# Designing a minibinder for a Pseudomonas Arc-like DNA binding domain-containing protein

Target sequence, possibly a single domain of the protein: MSKEELQVNFRMPASLKRDLEAAAKSNGRSLTSEVVMRLEVSVALDTPSPDRFLSADRALALAEYARKDVATNVQERVQRFILAAANAGVTETLVRLDDYNLAELPSEKLEFLKRLVKALEEQGYKVALDELSSIRIDFSNPPD

Starting binder: SNEPATLEEALELQKVLFAMDKEIKTLARKAAEKKDPEKMALAQEIKTKLNQMNEHVAGARESADNKNQAIKLAEEVGQLLKELAQ

In silico complex, binder last:
Amino acid sequence: MSKEELQVNFRMPASLKRDLEAAAKSNGRSLTSEVVMRLEVSVALDTPSPDRFLSADRALALAEYARKDVATNVQERVQRFILAAANAGVTETLVRLDDYNLAELPSEKLEFLKRLVKALEEQGYKVALDELSSIRIDFSNPPD
Amino acid sequence: SNEPATLEEALELQKVLFAMDKEIKTLARKAAEKKDPEKMALAQEIKTKLNQMNEHVAGARESADNKNQAIKLAEEVGQLLKELAQ
Repeated sequence: MSKEELQVNFRMPASLKRDLEAAAKSNGRSLTSEVVMRLEVSVALDTPSPDRFLSADRALALAEYARKDVATNVQERVQRFILAAANAGVTETLVRLDDYNLAELPSEKLEFLKRLVKALEEQGYKVALDELSSIRIDFSNPPD
Repeated sequence: SNEPATLEEALELQKVLFAMDKEIKTLARKAAEKKDPEKMALAQEIKTKLNQMNEHVAGARESADNKNQAIKLAEEVGQLLKELAQ
């Protein structure tokens, strides 16, 4: 039985489209398939249903996503902890990073941390990165 | 207890977590500087338990299991930090 597919039209930044096109080519699939896969993984990460099992190819995509480079894994951990804190009514969180062994990476592989901190600060968080082992994130008094 | 953490309880667990995070960084650095293999191994055990505690504190408002695990880990880490400091 064919899967039901519905057309959706939206606009995206050109740089995002280029990044997705490069990822699709690297993964050997169409841009549409790349976007749909990423959206399905994202939905599965947000609200896993106890009544529904992921397909094996979606579970593999999640496993490959989780094994991607350290930059992606750190960014996702940070986002998960911010959301957990906000949902708990808490305005500060600690994200431990010891398990990534970041101090063993060459300095060029650590540039993503500068970008991560800058991105968080641009969104109004106060951020303190402690010796590559943890990051403290505070959103109790965002700037105007 | 079988109830998720209150906001006050979650804030107290976070305070403990922050203090332990600061303490392990100081003690682990000292162990590494002295190249003391027994203390370096103990510091690594503490870091592993603190990572687990961090996850449970984050979920303590949603689940009594997370609250209770965070408390248990805080007690275990507290004891190990005392041992490492000696």

All structures here are modeled, so every effect on binding is a prediction rather than a measurement.

## Round 1: T26S and L81M

Should T26S and L81M be made in the binder, recognition of the target is predicted to improve greatly. Neither position, in helices 1 and 3 respectively, keeps in touch with the target before or after. Binder N51 even stops packing against target R96, though their hydrogen bond remains. The contacts do not explain the gain, and neither substitution can be credited alone. Both are carried forward in the parent, the best design so far.

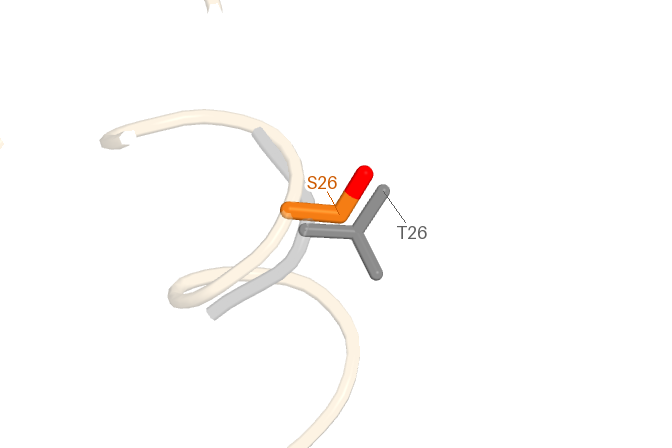
T26S, with the old side chain gray and the new one orange; target residues, blue in these close-ups, are too distant to be drawn here. Dashes in these pictures mark polar contacts in a single prediction; the discussion ignores those that don't recur across predictions.

## Round 2: L17F and N51D

Binding-wise, the L17F/N51D variant is predicted to be severely impaired. In the parent, L17 of helix 1 rests against target L94, and N51 of helix 2 hydrogen-bonds to target R96. The variant cannot be placed reliably on the target, so its contacts are unknown. Phenylalanine may be too bulky, or aspartate may be repelled by the target's nearby D98 and D99. Neither is kept.

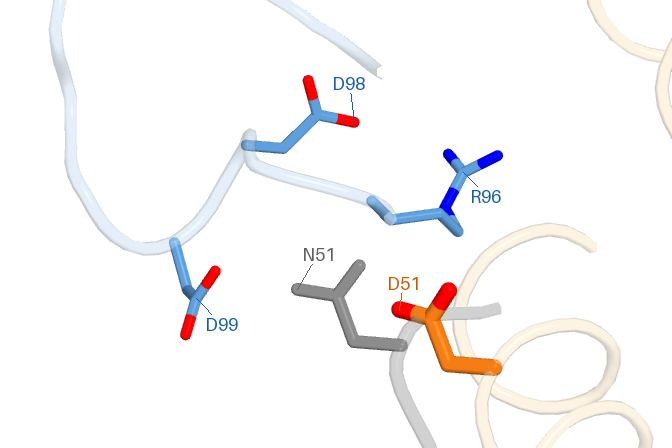
N51D with target R96, D98 and D99.

## Round 3: E62Y

Bearing the E62Y substitution, the binder is expected to bind the target far less strongly. The parent's E62, in helix 2, only grazes target N87, and the tyrosine variant yields no dependable model of the complex. So faint a contact does not explain the loss, although the glutamate's charge or its role within the binder may matter. E62 stays.

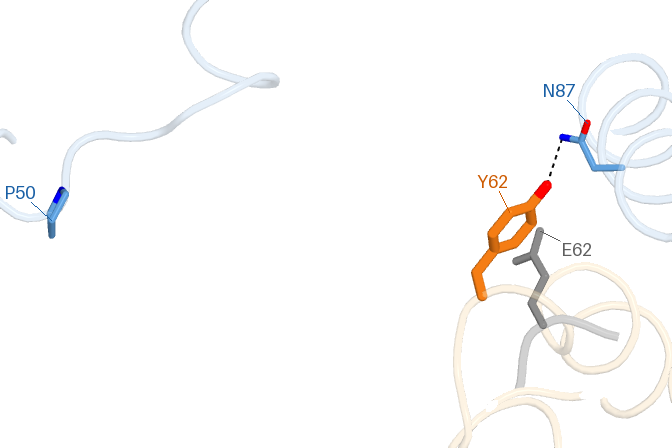
E62Y with target P50 and N87.

## Round 4: L50M and N54D

Should L50M and N54D be made, predicted recognition deteriorates sharply. Both sit in helix 2, where the parent's L50 lies against target R96. Binder N54 packs against target F81 and R96 and hydrogen-bonds to the backbone of L94 and R96. The variant's binding geometry is uncertain. Aspartate lacks asparagine's side-chain hydrogen-bond donor and brings a charge into a close-packed spot, making it a plausible cause, but L50M may contribute. Both are dropped.

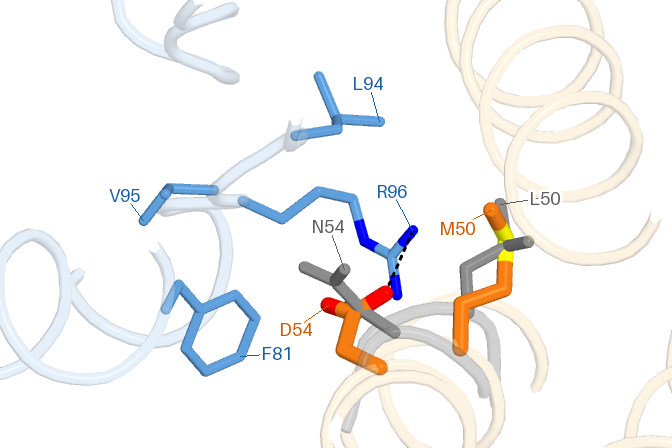
N54D and L50M with target F81, L94, V95 and R96.

## Round 5: L17M and E55A

In binding terms, the L17M/E55A variant is modeled as heavily impaired. M17 retains the leucine's contact with target L94 and also reaches R96, while binder L7 settles against target G89. In helix 2, however, E55 forms a salt bridge with target R80 and lies against F81, whereas alanine merely brushes F81. Losing that charge pair probably costs something, though the methionine could also be responsible. The parent stands.

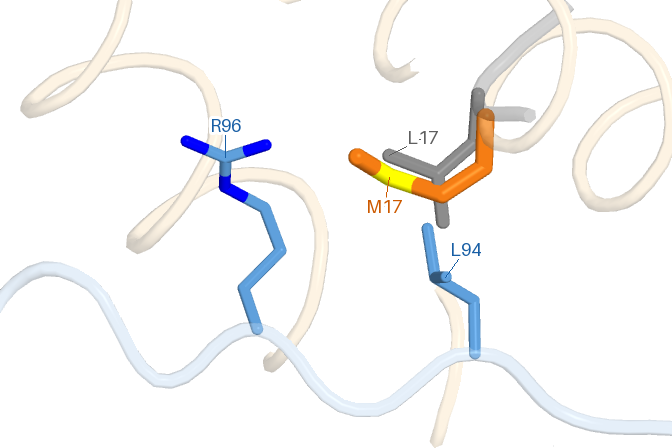
L17M with target L94 and R96.

## Round 6: N51S

With N51S, the binder is predicted to bind much less strongly. The parent's asparagine hydrogen-bonds to target R96, and with serine no trustworthy complex emerges. Serine may be too short to make that bond. Since the aspartate variant of round 2 also fares badly, the position seems to need both the reach and the neutral amide of asparagine. N51 is retained.

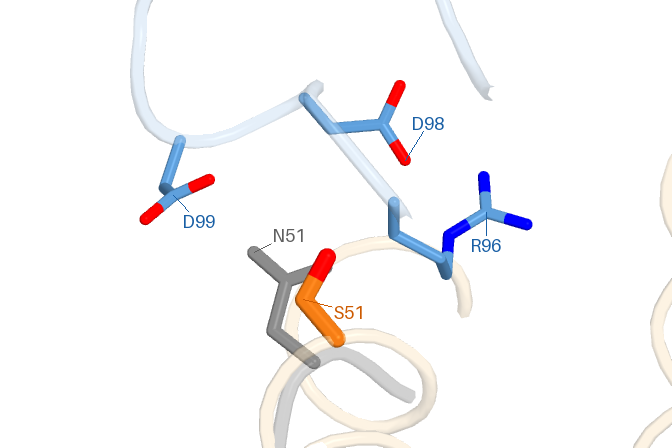
N51S with target R96, D98 and D99.

## Round 7: A58S and E62I

Should A58S and E62I be made, recognition is expected to deteriorate drastically. The parent's A58, in helix 2, sits against target F81, while E62 just skims target N87. The variant has no reliable placement. A hydroxyl may suit the aromatic surface less well than alanine's methyl, but round 3 shows that replacing E62 can be enough for such a loss. Neither substitution is adopted.

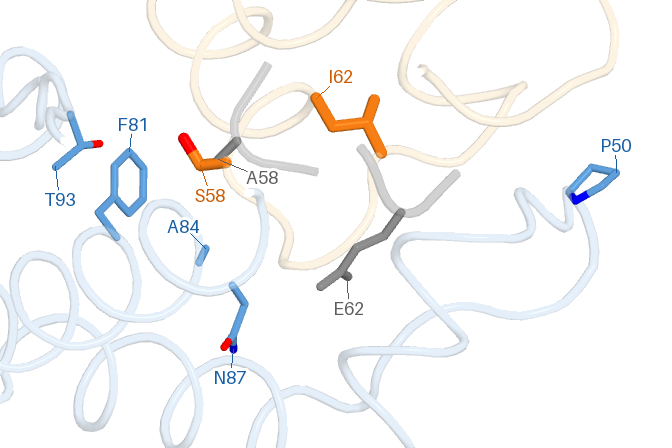
A58S and E62I with target P50, F81, A84, N87 and T93.

## Round 8: G59Y

Binding-wise, the G59Y variant is predicted to be improved. Glycine at this helix 2 position makes no lasting contact with the target. Tyrosine reaches across to a target helix, hydrogen-bonding to R80 and packing against A84. Its ring and hydroxyl appear well matched to a small nonpolar residue beside a polar one, and replacing glycine may also steady the binder's helix. This variant becomes the parent.

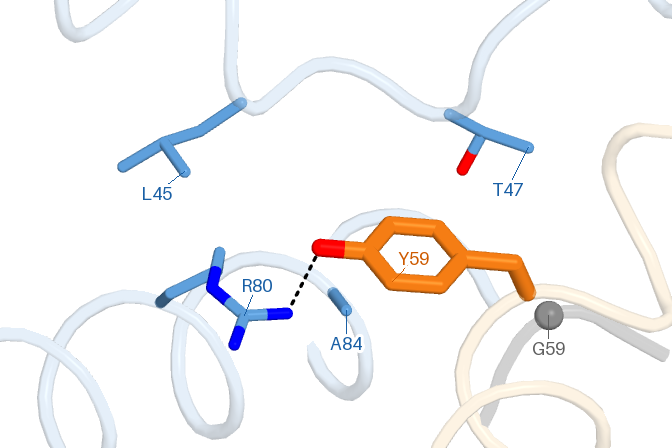
G59Y with target L45, T47, R80 and A84.

## Round 9: A10M and G78K

Bearing A10M and G78K, the binder is predicted to bind more strongly. A10, in helix 1, has no persistent target contact, but methionine reaches V90 in a target loop, and binder Q14 now packs against that valine too. Position 78, in helix 3, stays out of the interface. Better nonpolar cover for V90 is a likely explanation, though lysine could help by stabilizing its helix. Both pass into the parent.

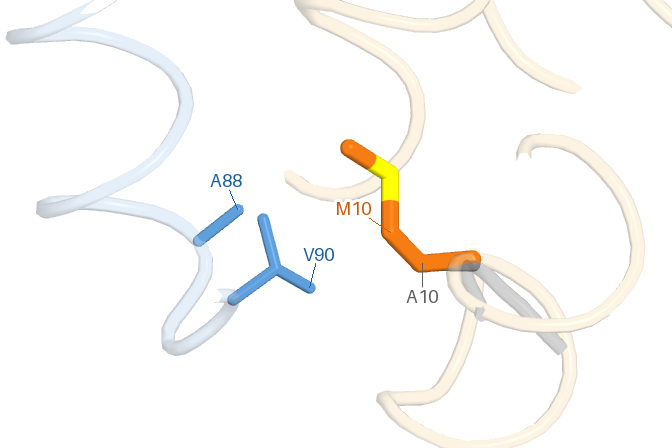
A10M with target A88 and V90.

## Round 10: L7I

Should L7I be made, predicted recognition continues essentially unaltered. L7, early in helix 1, lightly touches target A88, G89 and V90, while isoleucine sits more firmly against G89. Exchanging these similar nonpolar side chains seems to matter little at the edge of the interface. The parent keeps L7.

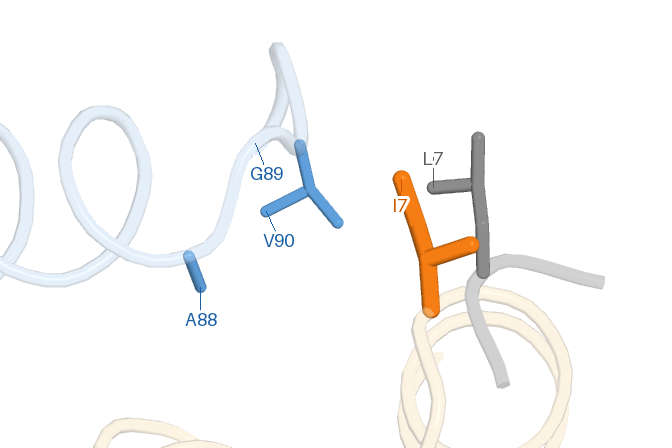
L7I with target A88, G89 and V90.

## Round 11: Q14V

The Q14V variant is computed to be impaired in binding. Q14, in helix 1, lies against target V90 and hydrogen-bonds to the backbone of target E92. Valine, shorter and without an amide, hardly reaches either. Binder N54 also loses its bond to the backbone of target R96, although N51 regains packing there. Glutamine's length and polar tip both appear useful, and it is kept.

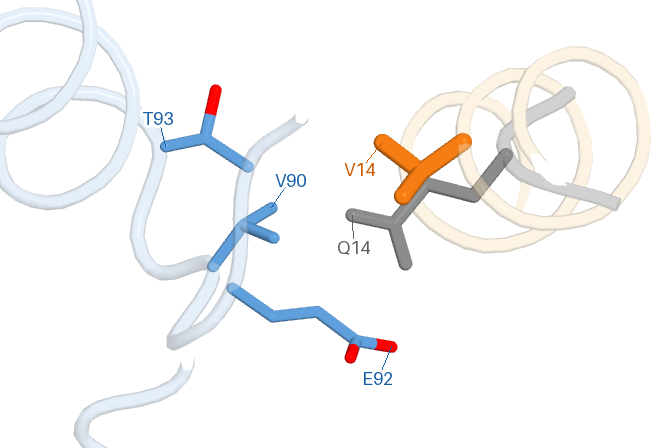
Q14V with target V90, E92 and T93.

## Round 12: L11M

Carrying L11M, the binder is expected to bind with about the same strength. L11, in helix 1, packs against target V90. Methionine makes only glancing contact there, while binder M10 gains contact with target A88. These shifts may offset each other, or the leucine's contact may be worth little. The parent is unchanged.

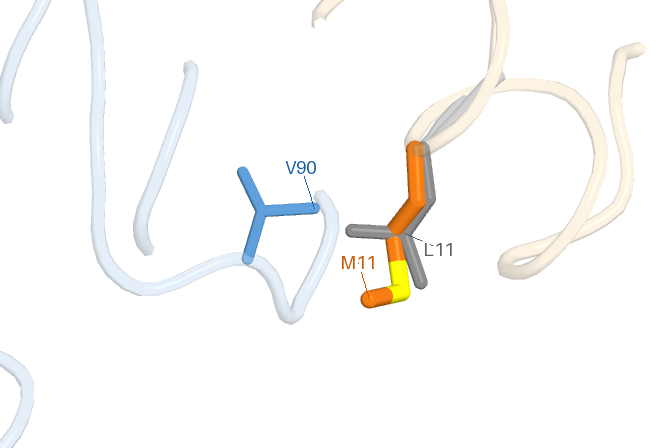
L11M with target V90.

## Round 13: A58Y

Should A58Y be made, recognition is predicted to deteriorate. Alanine touches only target F81, whereas tyrosine also meets A84, A85, V90 and T93 and hydrogen-bonds to the backbone of L94. Yet binder Q14 loses its packing against V90, and binder Y59 its hydrogen bond to R80. The large ring may wedge into a close-fitting area and displace its neighbors, so added contacts need not mean a better interface. A58 stays.

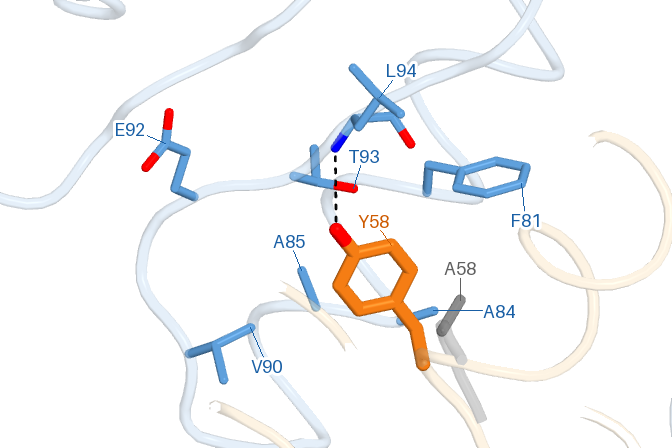
A58Y with target F81, A84, A85, V90, E92, T93 and L94.

## Round 14: K25Y and L50I

Binding-wise, the K25Y/L50I variant is predicted to be impaired. K25, in helix 1, lies against target D130, forms a salt bridge with it and hydrogen-bonds to S133 and S134. Tyrosine trades all this for packing against target E131. I50 preserves the leucine's contact with target R96, while binder N51 gains a hydrogen bond to target D98 and N54 loses its bond to the R96 backbone. Removing a positive charge from an acidic patch is the likelier cause, though it is not tested alone. Both are discarded.

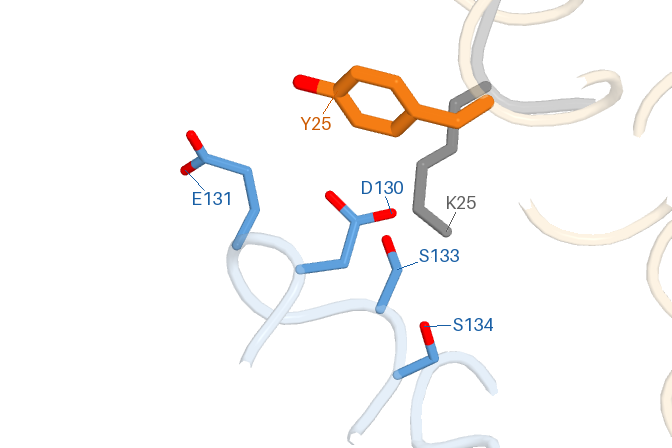
K25Y with target D130, E131, S133 and S134.

## Round 15: L17M and K47G

Bearing L17M and K47G, the binder is predicted to bind far less strongly. Methionine again touches target R96 as well as L94. Position 47, in helix 2, is only marginally in contact with target R96 and D98 as either lysine or glycine, so the contacts do not account for the drop. Glycine may loosen the helix, but L17M is shared with the large loss in round 5 and is also suspect. Neither is carried forward.

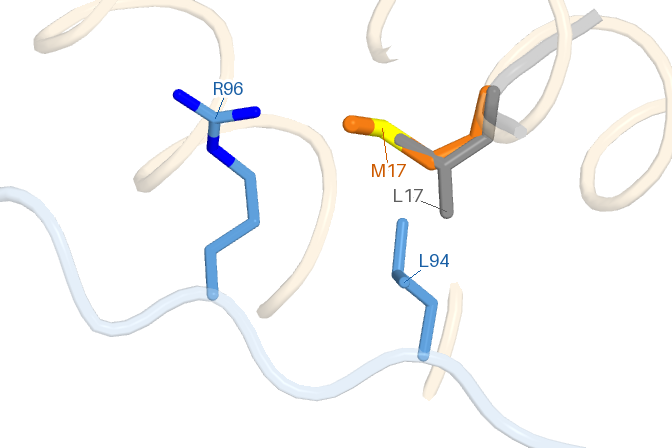
L17M with target L94 and R96.

## Round 16: F18Q and Y59E

Should F18Q and Y59E be made, recognition is expected to deteriorate. The ring of F18, in helix 1, covers target E92, T93, L94 and R136, while glutamine offers only a hydrogen bond to E92. E59 loses the tyrosine's bond to target R80 and scarcely meets A84, forming no salt bridge despite its charge. Binder K47 gains packing against target D98. Losing aromatic packing at either position could explain the decline, and the parent keeps both rings.

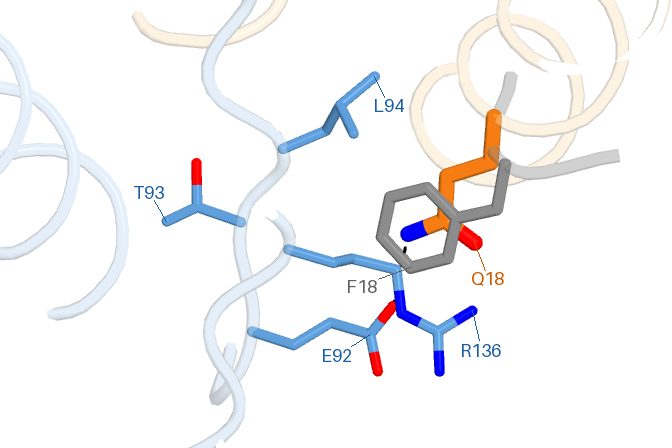
F18Q with target E92, T93, L94 and R136.

## Round 17: L11K and F18Y

In predicted binding, the L11K/F18Y variant is about unchanged. Lysine largely gives up the leucine's contact with target V90, and binder M10 picks up target A88, as in round 12. Y18 preserves the phenylalanine's packing against target E92, T93, L94 and R136. Position 11 thus appears tolerant, and position 18 seems to accept either ring. The parent is retained.

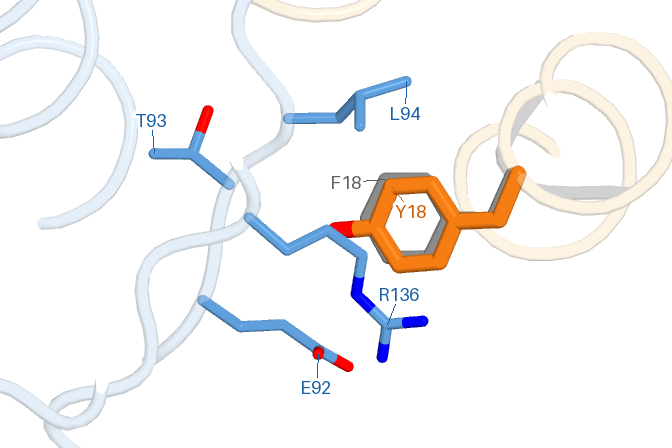
F18Y with target E92, T93, L94 and R136.

## The resulting design

The best design comes from round 9 and carries A10M, T26S, G59Y, G78K and L81M. Its interface is modeled with confidence, and it is predicted to bind far better than the starting binder.

Final sequence: SNEPATLEEMLELQKVLFAMDKEIKSLARKAAEKKDPEKMALAQEIKTKLNQMNEHVAYARESADNKNQAIKLAEEVKQLMKELAQ

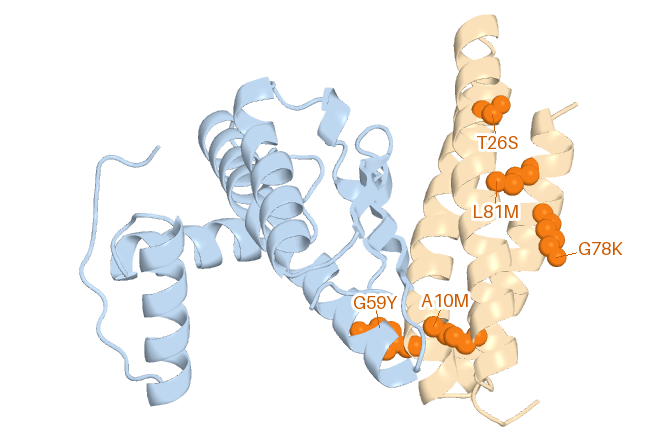
The whole final complex, with the target pale blue, the binder pale orange and side chains that differ from the start as orange spheres.

## What this target wants from a binder

Along the target strand from E92 to R96, the predictions favor polar side chains that bond to the backbone, flanked by nonpolar packing. That means binder Q14 and N54 at the backbone, N51 and L50 against R96, leucine at 17 against L94, and an aromatic ring at 18. The evidence is most direct for Q14 and N51, each replaced alone.

Around target R80, F81 and A84, the models favor glutamate at binder position 55, a small alanine at 58 and tyrosine at 59. Binder K25 complements target D130 and the neighboring serines. Binder D21 pairs with target R96, and binder R61 bonds to the A88 backbone, though neither is varied. Near target V90, methionine at 10 appears helpful, while positions 7 and 11 tolerate the replacements tried.

The predictions argue against shortening the interface amides, adding bulk at 58 and, less certainly, replacing L17 or breaking the salt bridges of K25 and E55. Positions with little or no contact also deserve care: both variants lacking E62 suffer large predicted losses, and the largest predicted step forward comes from S26 and M81 together, away from the interface.